# A minibinder against a mycobacterial YCII-related protein

The target is a YCII-related domain-containing protein from Mycobacteriaceae, and the sequence used may be one domain of it.

Target: MSRYMLSIVYAPGAVQPDEAALETIGADVQAVTRNMQEAGVWLFAAGLQPADTATMVTAGASGHTITDGPYTETKEQLGGFSIIDVPSLAEAQRWAAEVSRAVWCPIEVRGLDRGCGEID

The site combines an exposed helix with neighboring strands and loops. The binder, 70 residues long, meets it mainly through its helices 2 and 3.

Starting binder: SRREEILERFMEILDKYAKGGNLPEAIRQAIKLFKEANIPVTHHDWLWFIMGPTDERSAREFAEYVIRKQ

Modelled complex:
């Protein structure tokens, strides 16, 4: 079993869902989350606040520097993420496809190295 | 205040609909509320709400953000 982060990638200029689409997205996210929980692979998920609320903090010799903005300057931003525990990358990618279908966004799948912290 | 009234109406929508597992109806009602109040909410903002925990604290933080960014 390995842990993967499934990140929602949000591109600038993406088509805004209308009301009916947002209702469908909500229902589909609930369903895929339930399916992952029932399969025993779901560990954690969170939506991310918009990138314009992000800050970068860099330690100096005697203090620290805080700068506004996200880590990356790319056009694409992270909208949220899930942490799952599955047997393989292929399994993680299959779940990522279901999440992508639910949220109408691409999903970045990235493996986590050995667990340095605990997620219960 | 007007912001507080909008926030409390949003929390009432969640209590009525999301608490019973009817997230699509909660979304519909919240969209109506924010449209009537002329508060724009983007796809990313909705993903934040939909993907996050629906507990009172998280929901209040979401509403305060979208109301404030006017």
């Amino acid at each position: 079993m390995s842990r993967y982060m499934l990140s929602i990638v949000y591109a600038p200029g993406a088509v805004q869902p209308d009301e009916a689409a947002l209702e469908t997205i909500g229902a589909d996210v609930q369903a895929v989350t339930r399916n992952m929980q029932e399969a025993g692979v779901w560990l954690f998920a969170a939506g991310l606040q918009p990138a314009d609320t992000a800050t970068m903090v860099t330690a100096g010799a005697s203090g620290h520097t805080i700068t506004d903005g996200p880590y990356t300057e790319t056009k694409e931003q992270l909208g949220g993420f899930s942490i799952i525990d599955v047997p393989s990358l292929a399994e993680a990618q299959r779940w990522a496809a279901e999440v992508s279908r639910a949220v109408w966004c691409p999903i970045e799948v990235r493996g986590l190295d050995r667990g340095c912290g605990e997620i219960d | 205040s007007r912001r507080e009234e909008i926030l409390e109406r949003f929390m009432e929508i969640l209590d009525k609909y999301a608490k019973g597992g009817n997230l699509p109806e909660a979304i519909r009602q919240a969209i109506k509320l924010f449209k009537e109040a002329n508060i724009p909410v983007t796809h990313h903002d909705w993903l934040w709400f939909i993907m996050g925990p629906t507990d009172e604290r998280s929901a209040r933080e979401f509403a305060e953000y979208v109301i404030r960014k006017q």

All structures and outcomes here are computed by structure prediction, not measured. Every substitution is in the binder, and each variant is made from, and compared with, the best design so far.

## Helices 2 and 3 across the site

The first variant combines R28I and I50V. Binder R28 forms a salt bridge with target E23, and binder I50 rests against target G26 and V29. Engagement with the target likely fades. The model cannot place this variant reliably; losing the charge pair, shortening a nonpolar contact, or both could be responsible.

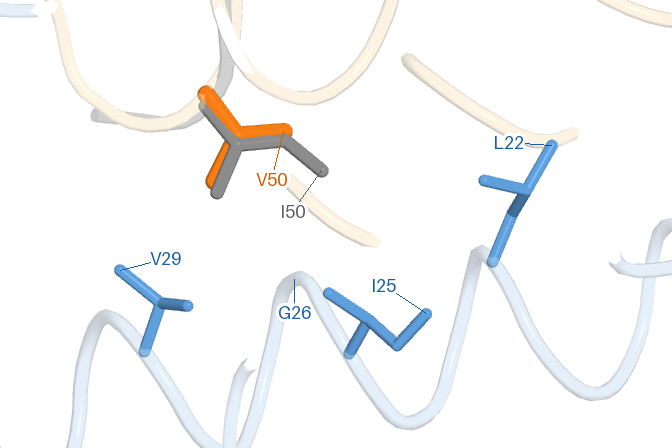
I50V beside target L22, I25, G26 and V29, with the old side chain gray, the new one orange and target residues blue. The close-ups each come from a single predicted structure, whose polar contacts are dashed; the text follows the consensus of the predictions, so the two can differ.

P24L and L47P replace binder residues that touch target A27 and V103, respectively. For this binder, the pair is predicted to hinder binding. No dependable complex emerges. Proline lacks the backbone NH that a helix needs, so it may disrupt helix 3, though P24L could also contribute.

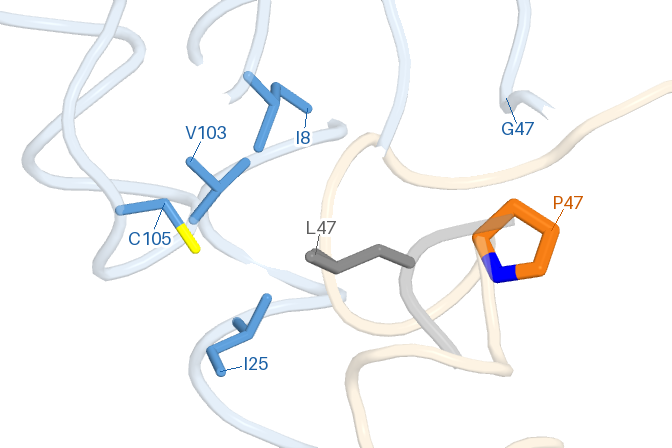
L47P, laid onto the earlier design's pose, near target I8, I25, V103 and C105.

R28K changes the salt-bridge partner of target E23, while M51E replaces a methionine lying against target I8 and V29. Together they are expected to leave binding as is. Binder K28 still touches target E23 without the bridge, and binder E51 keeps its contact with target I8. That particular salt bridge thus seems dispensable.

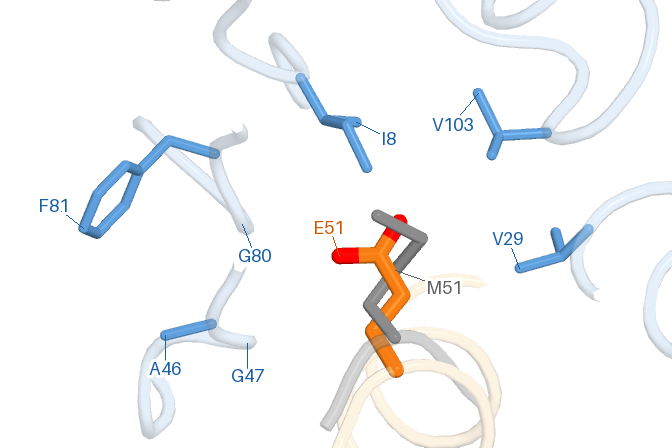
M51E among target I8, V29, F81 and V103.

I27R and W46F alter binder residues that both contact target L22. Adding them should make binding weaker. The pose becomes uncertain, perhaps because a charged side chain and a smaller ring cover the target's leucine poorly, but their effects cannot be separated.

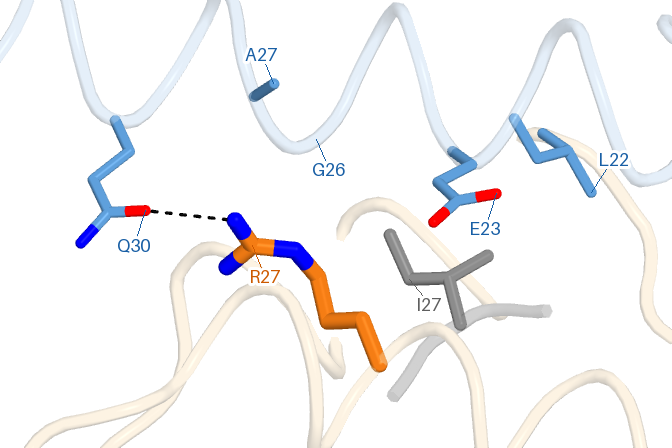
I27R beside target L22, E23, G26 and A27.

## Around target Y10 and the exposed helix

L23A shortens a leucine touching target G26 and Q30, and H44I replaces a histidine between target Y10 and P50. Predicted binding remains comparable. Binder A23 only grazes target Q30, while binder I44 meets target Y10, Q77 and G79. Either both changes are tolerated or they offset each other.

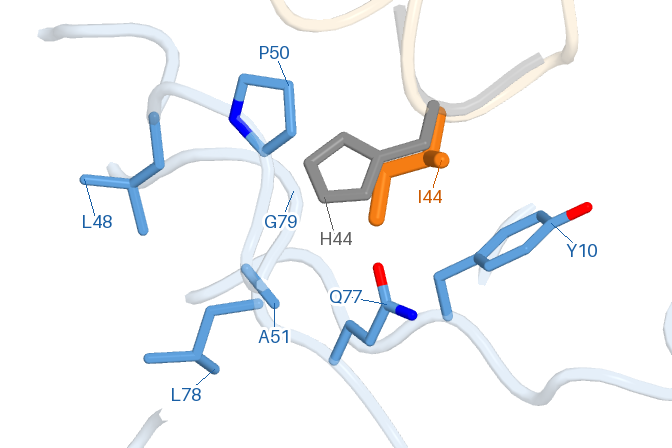
H44I near target Y10, P50, Q77 and G79.

H44Y alone puts tyrosine in place of that same histidine by target Y10 and P50. Its computed binding is judged equivalent. Binder Y44 lies against target Y10 and makes hydrogen bonds involving the backbone at target Y10 and A11, while binder H43 loses touch with target Y10. Extra hydrogen bonds need not bring a net gain.

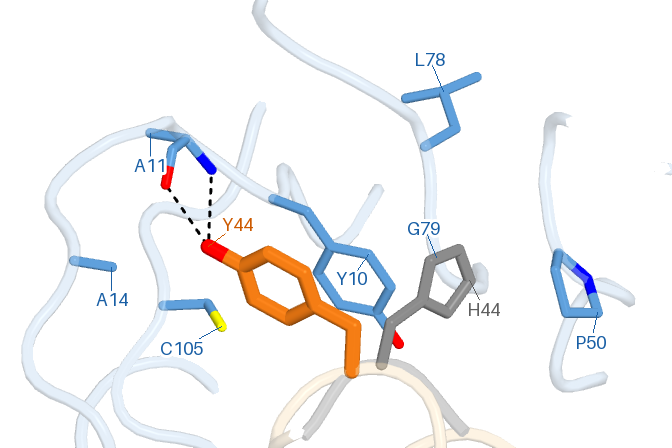
H44Y near target Y10, A11 and P50.

L23F enlarges the side chain facing target G26 and Q30, and R28A removes the one paired with target E23. This variant's engagement likely weakens. Its placement is unresolved. The ring may crowd the target helix, or position 28 may need a long, positive side chain, which would fit the isoleucine and lysine results.

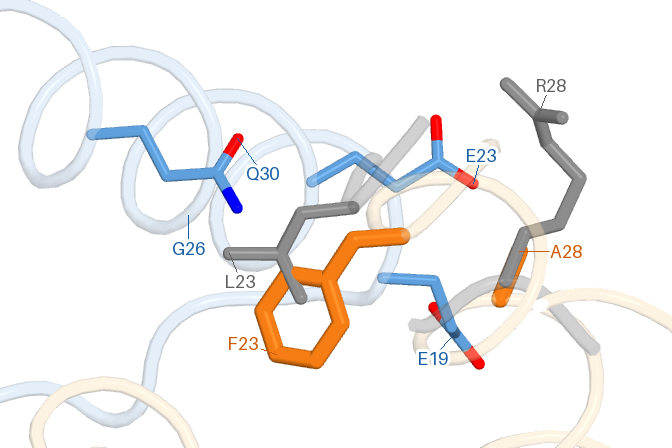
L23F and R28A opposite target E19, E23, G26 and Q30.

D45V replaces an aspartate that just brushes target P50, and W46F shrinks the ring against target L22. The combination is predicted to hinder binding, and the model settles on no reliable arrangement. Both variants containing W46F lose ground, which suggests that tryptophan matters, although neither isolates it.

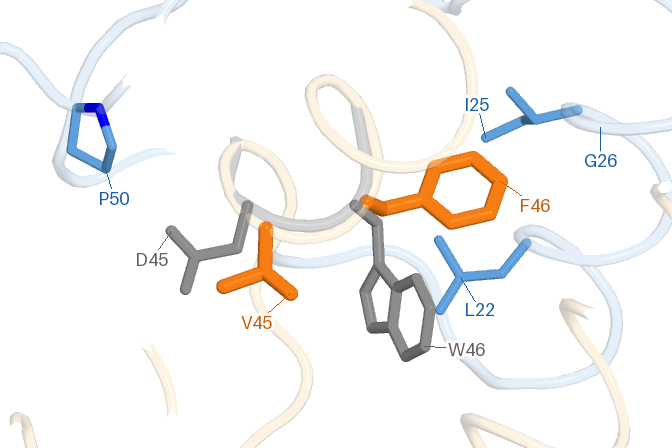
W46F and D45V with target L22, I25, G26 and P50.

## Helix 3 against the loops and strands

E25K changes a binder residue with no lasting target contact. It comes with H43Y, where the histidine touches target Y10 and P17 and makes a backbone hydrogen bond to target Q16. The pair is expected to improve binding, and both are carried forward.

Binder Y43 keeps those interactions, reaches target L22 and I25, and hydrogen-bonds to the backbone of target V103. The longer aromatic side chain plausibly fills a nonpolar recess while satisfying its hydroxyl. Binder K25 makes no steady contact, but its charge could help near this acidic helix.

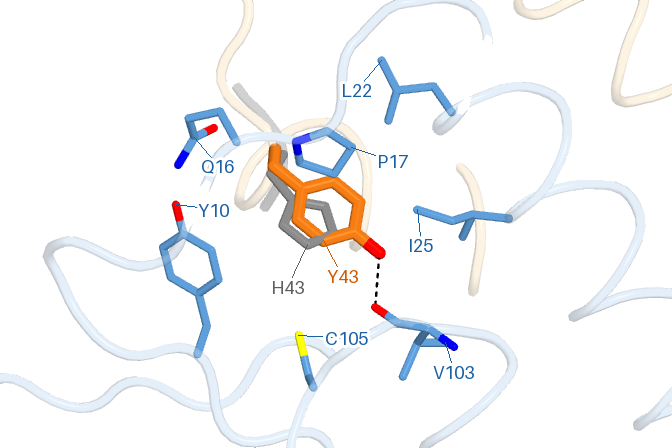
H43Y among target Y10, Q16, P17, L22, I25 and V103.

N22D changes a binder loop residue with no steady partner on the target. H44L replaces the histidine, which now touches target Y10 and Q77 and hydrogen-bonds to the backbone of target L78. Adding them should make binding tighter, and both are kept.

Binder L44 retains target Y10 and Q77 without the hydrogen bond, and binder D22 stays uninvolved, so the contacts do not explain the gain. Leucine may favor helix 3, or aspartate may stabilize the start of helix 2.

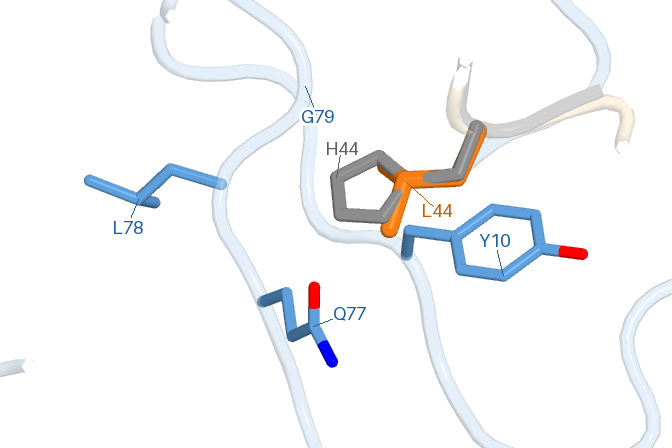
H44L beside target Y10, Q77, L78 and G79.

M51Y replaces a methionine that contacts target I8 and shares a backbone hydrogen bond with target G47. Modelled binding remains comparable. Binder Y51 spreads across target I8, V29, G80, F81, V99 and V103 and hydrogen-bonds to target S82, but the backbone bond disappears. With glutamate also tolerated, this position appears permissive.

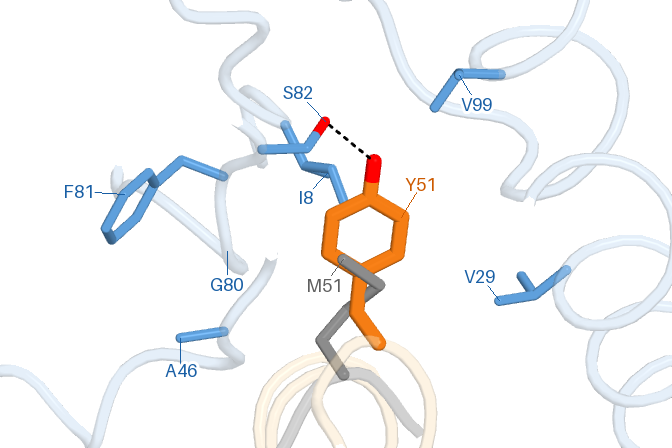
M51Y among target I8, V29, F81, S82 and V99.

## The acidic helix face and the strand surface

I31A trims a binder side chain that touches target E19 and L22. Its computed binding is judged better, and the substitution is retained.

Binder A31 touches only target E19. Elsewhere, binder R28 gains target E19 and A20, and binder P24 takes over the contact with target Q30 as binder G21 and L23 let go. Removing bulk probably lets helix 2 settle differently against the target helix.

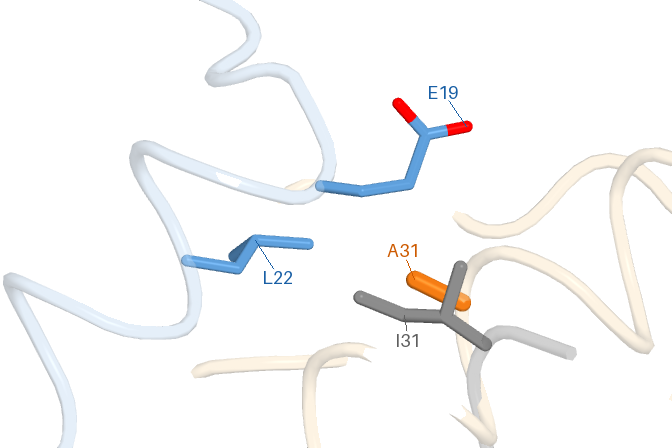
I31A beside target E19 and L22.

D45S changes the aspartate at the edge of target P50, and L47R replaces a leucine seated against target I8, G79 and V103. Engagement likely falls sharply. No trustworthy pose remains. Burying a charge in that nonpolar patch is the probable cost, though D45S is not tested alone.

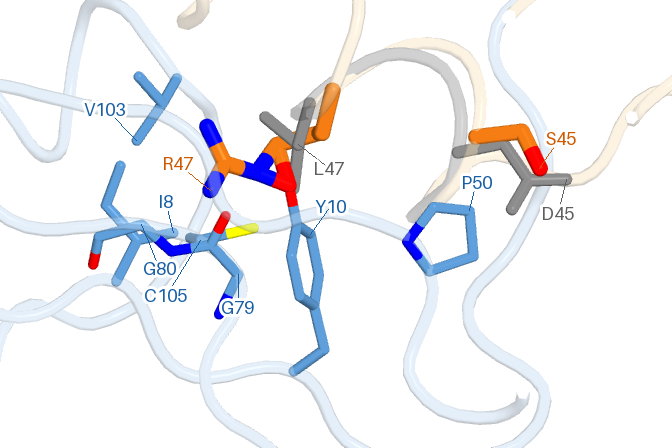
L47R and D45S near target I8, Y10, P50, G79 and V103.

K35R replaces a binder lysine that forms a salt bridge with target E19. The substitution is predicted to be binding-neutral. Arginine keeps the bridge and adds some packing against the same glutamate, so either positive side chain seems adequate.

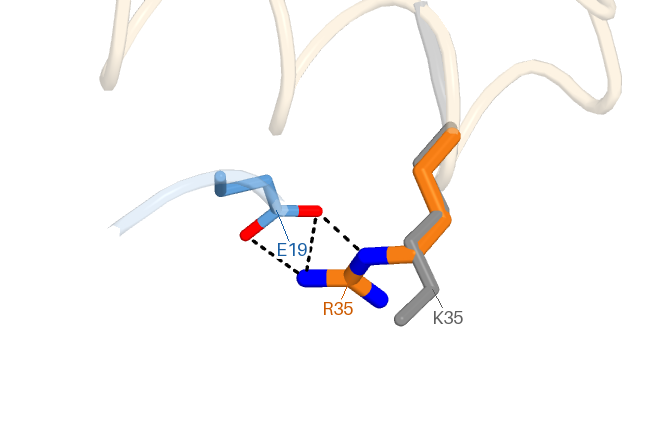
K35R facing target E19.

P24F replaces a proline nestled against target E23, G26, A27 and Q30, and K25Y replaces a lysine that skims target E23. They are expected to weaken binding. Both new rings keep the old partners, so the contacts offer no explanation. Proline may suit the start of helix 2, which would also fit the earlier P24L variant.

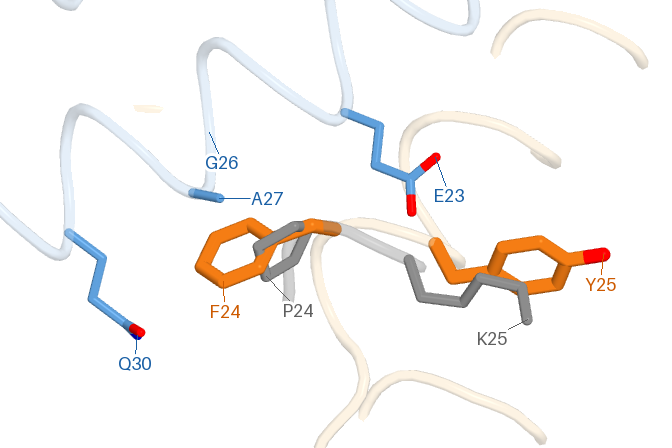
P24F and K25Y opposite target E23, G26, A27 and Q30.

## The flanks of the interface

L44W enlarges the residue against target Y10 and Q77, and E61Y replaces a helix 4 glutamate that lightly touches target Q49. Adding both should make binding weaker. Binder W44 also reaches target P12 and binder Y61 rests on target Q49, but binder Y65 loses its packing against target D52. The added bulk may unsettle this flank.

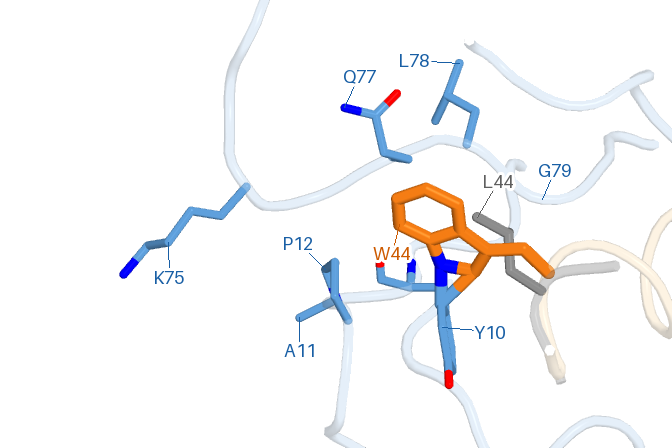
L44W near target Y10, P12 and Q77.

I50L reshapes the side chain against target V29, and E61D shortens the one near target Q49. Predicted binding stays comparable. Binder L50 only grazes target I25, G26 and V29, and binder D61 has no lasting contact, suggesting that neither position needs an exact fit.

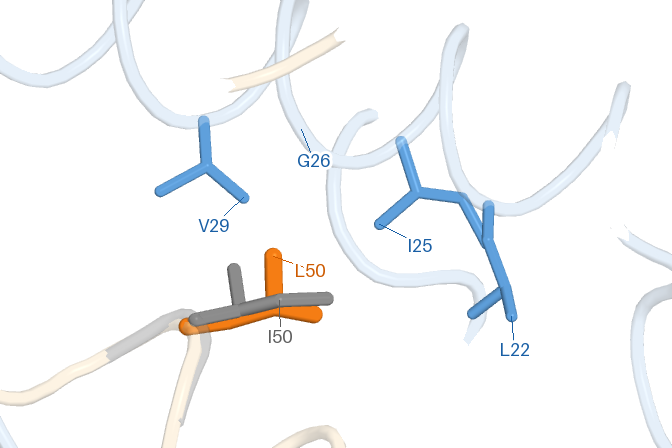
I50L beside target L22, I25, G26 and V29.

K25F replaces the lysine skimming target E23, and L44I changes the branching against target Y10 and Q77. Computed binding is judged equivalent. Both keep their partners. Position 25 apparently accepts a ring, which points toward P24F as the cause of the earlier decline with K25Y.

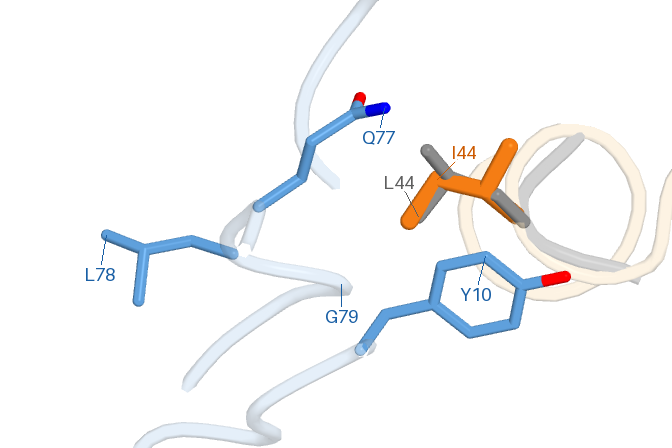
L44I beside target Y10, Q77, L78 and G79.

## What this target wants from a binder

The best design overall carries N22D, E25K, I31A, H43Y and H44L. It is predicted to bind far better than the start, with a confidently modelled interface.

Final binder: SRREEILERFMEILDKYAKGGDLPKAIRQAAKLFKEANIPVTYLDWLWFIMGPTDERSAREFAEYVIRKQ

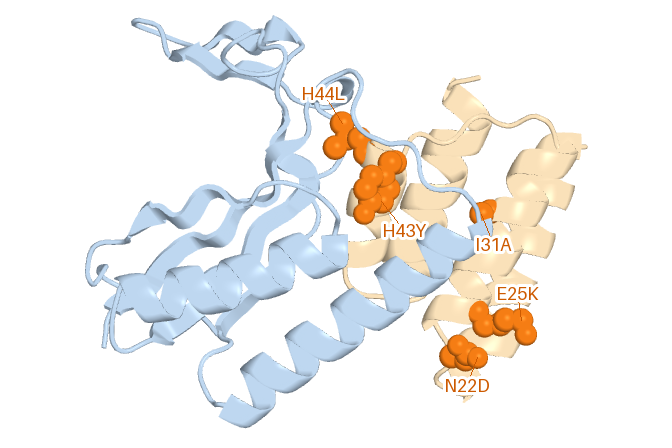
The final complex, with the target pale blue, the binder pale orange and side chains that differ from the start as orange spheres.

The predictions favor a largely nonpolar helix 3. Binder Y43 spans target Y10, P17, L22 and I25 and adds backbone hydrogen bonds, binder L47 sits against target I8 and V103, and binder I27 and W46 cover target L22. Leucine or isoleucine suits position 44, while positions 50 and 51 allow some variety. Binder W48 and Y65 hold the flank around target P50, but neither is varied here.

On helix 2, the predictions favor proline at 24, a small residue at 31, and long, positive side chains at 28 and 35 facing target E23 and E19. They argue against charge or proline at 47, charge at 27, a smaller ring at 46, and bulky rings at 44 and 61 together, although all these cautions come from paired substitutions. Extra contact alone is a poor guide: enlarging position 51 brings no predicted gain, whereas trimming position 31 does.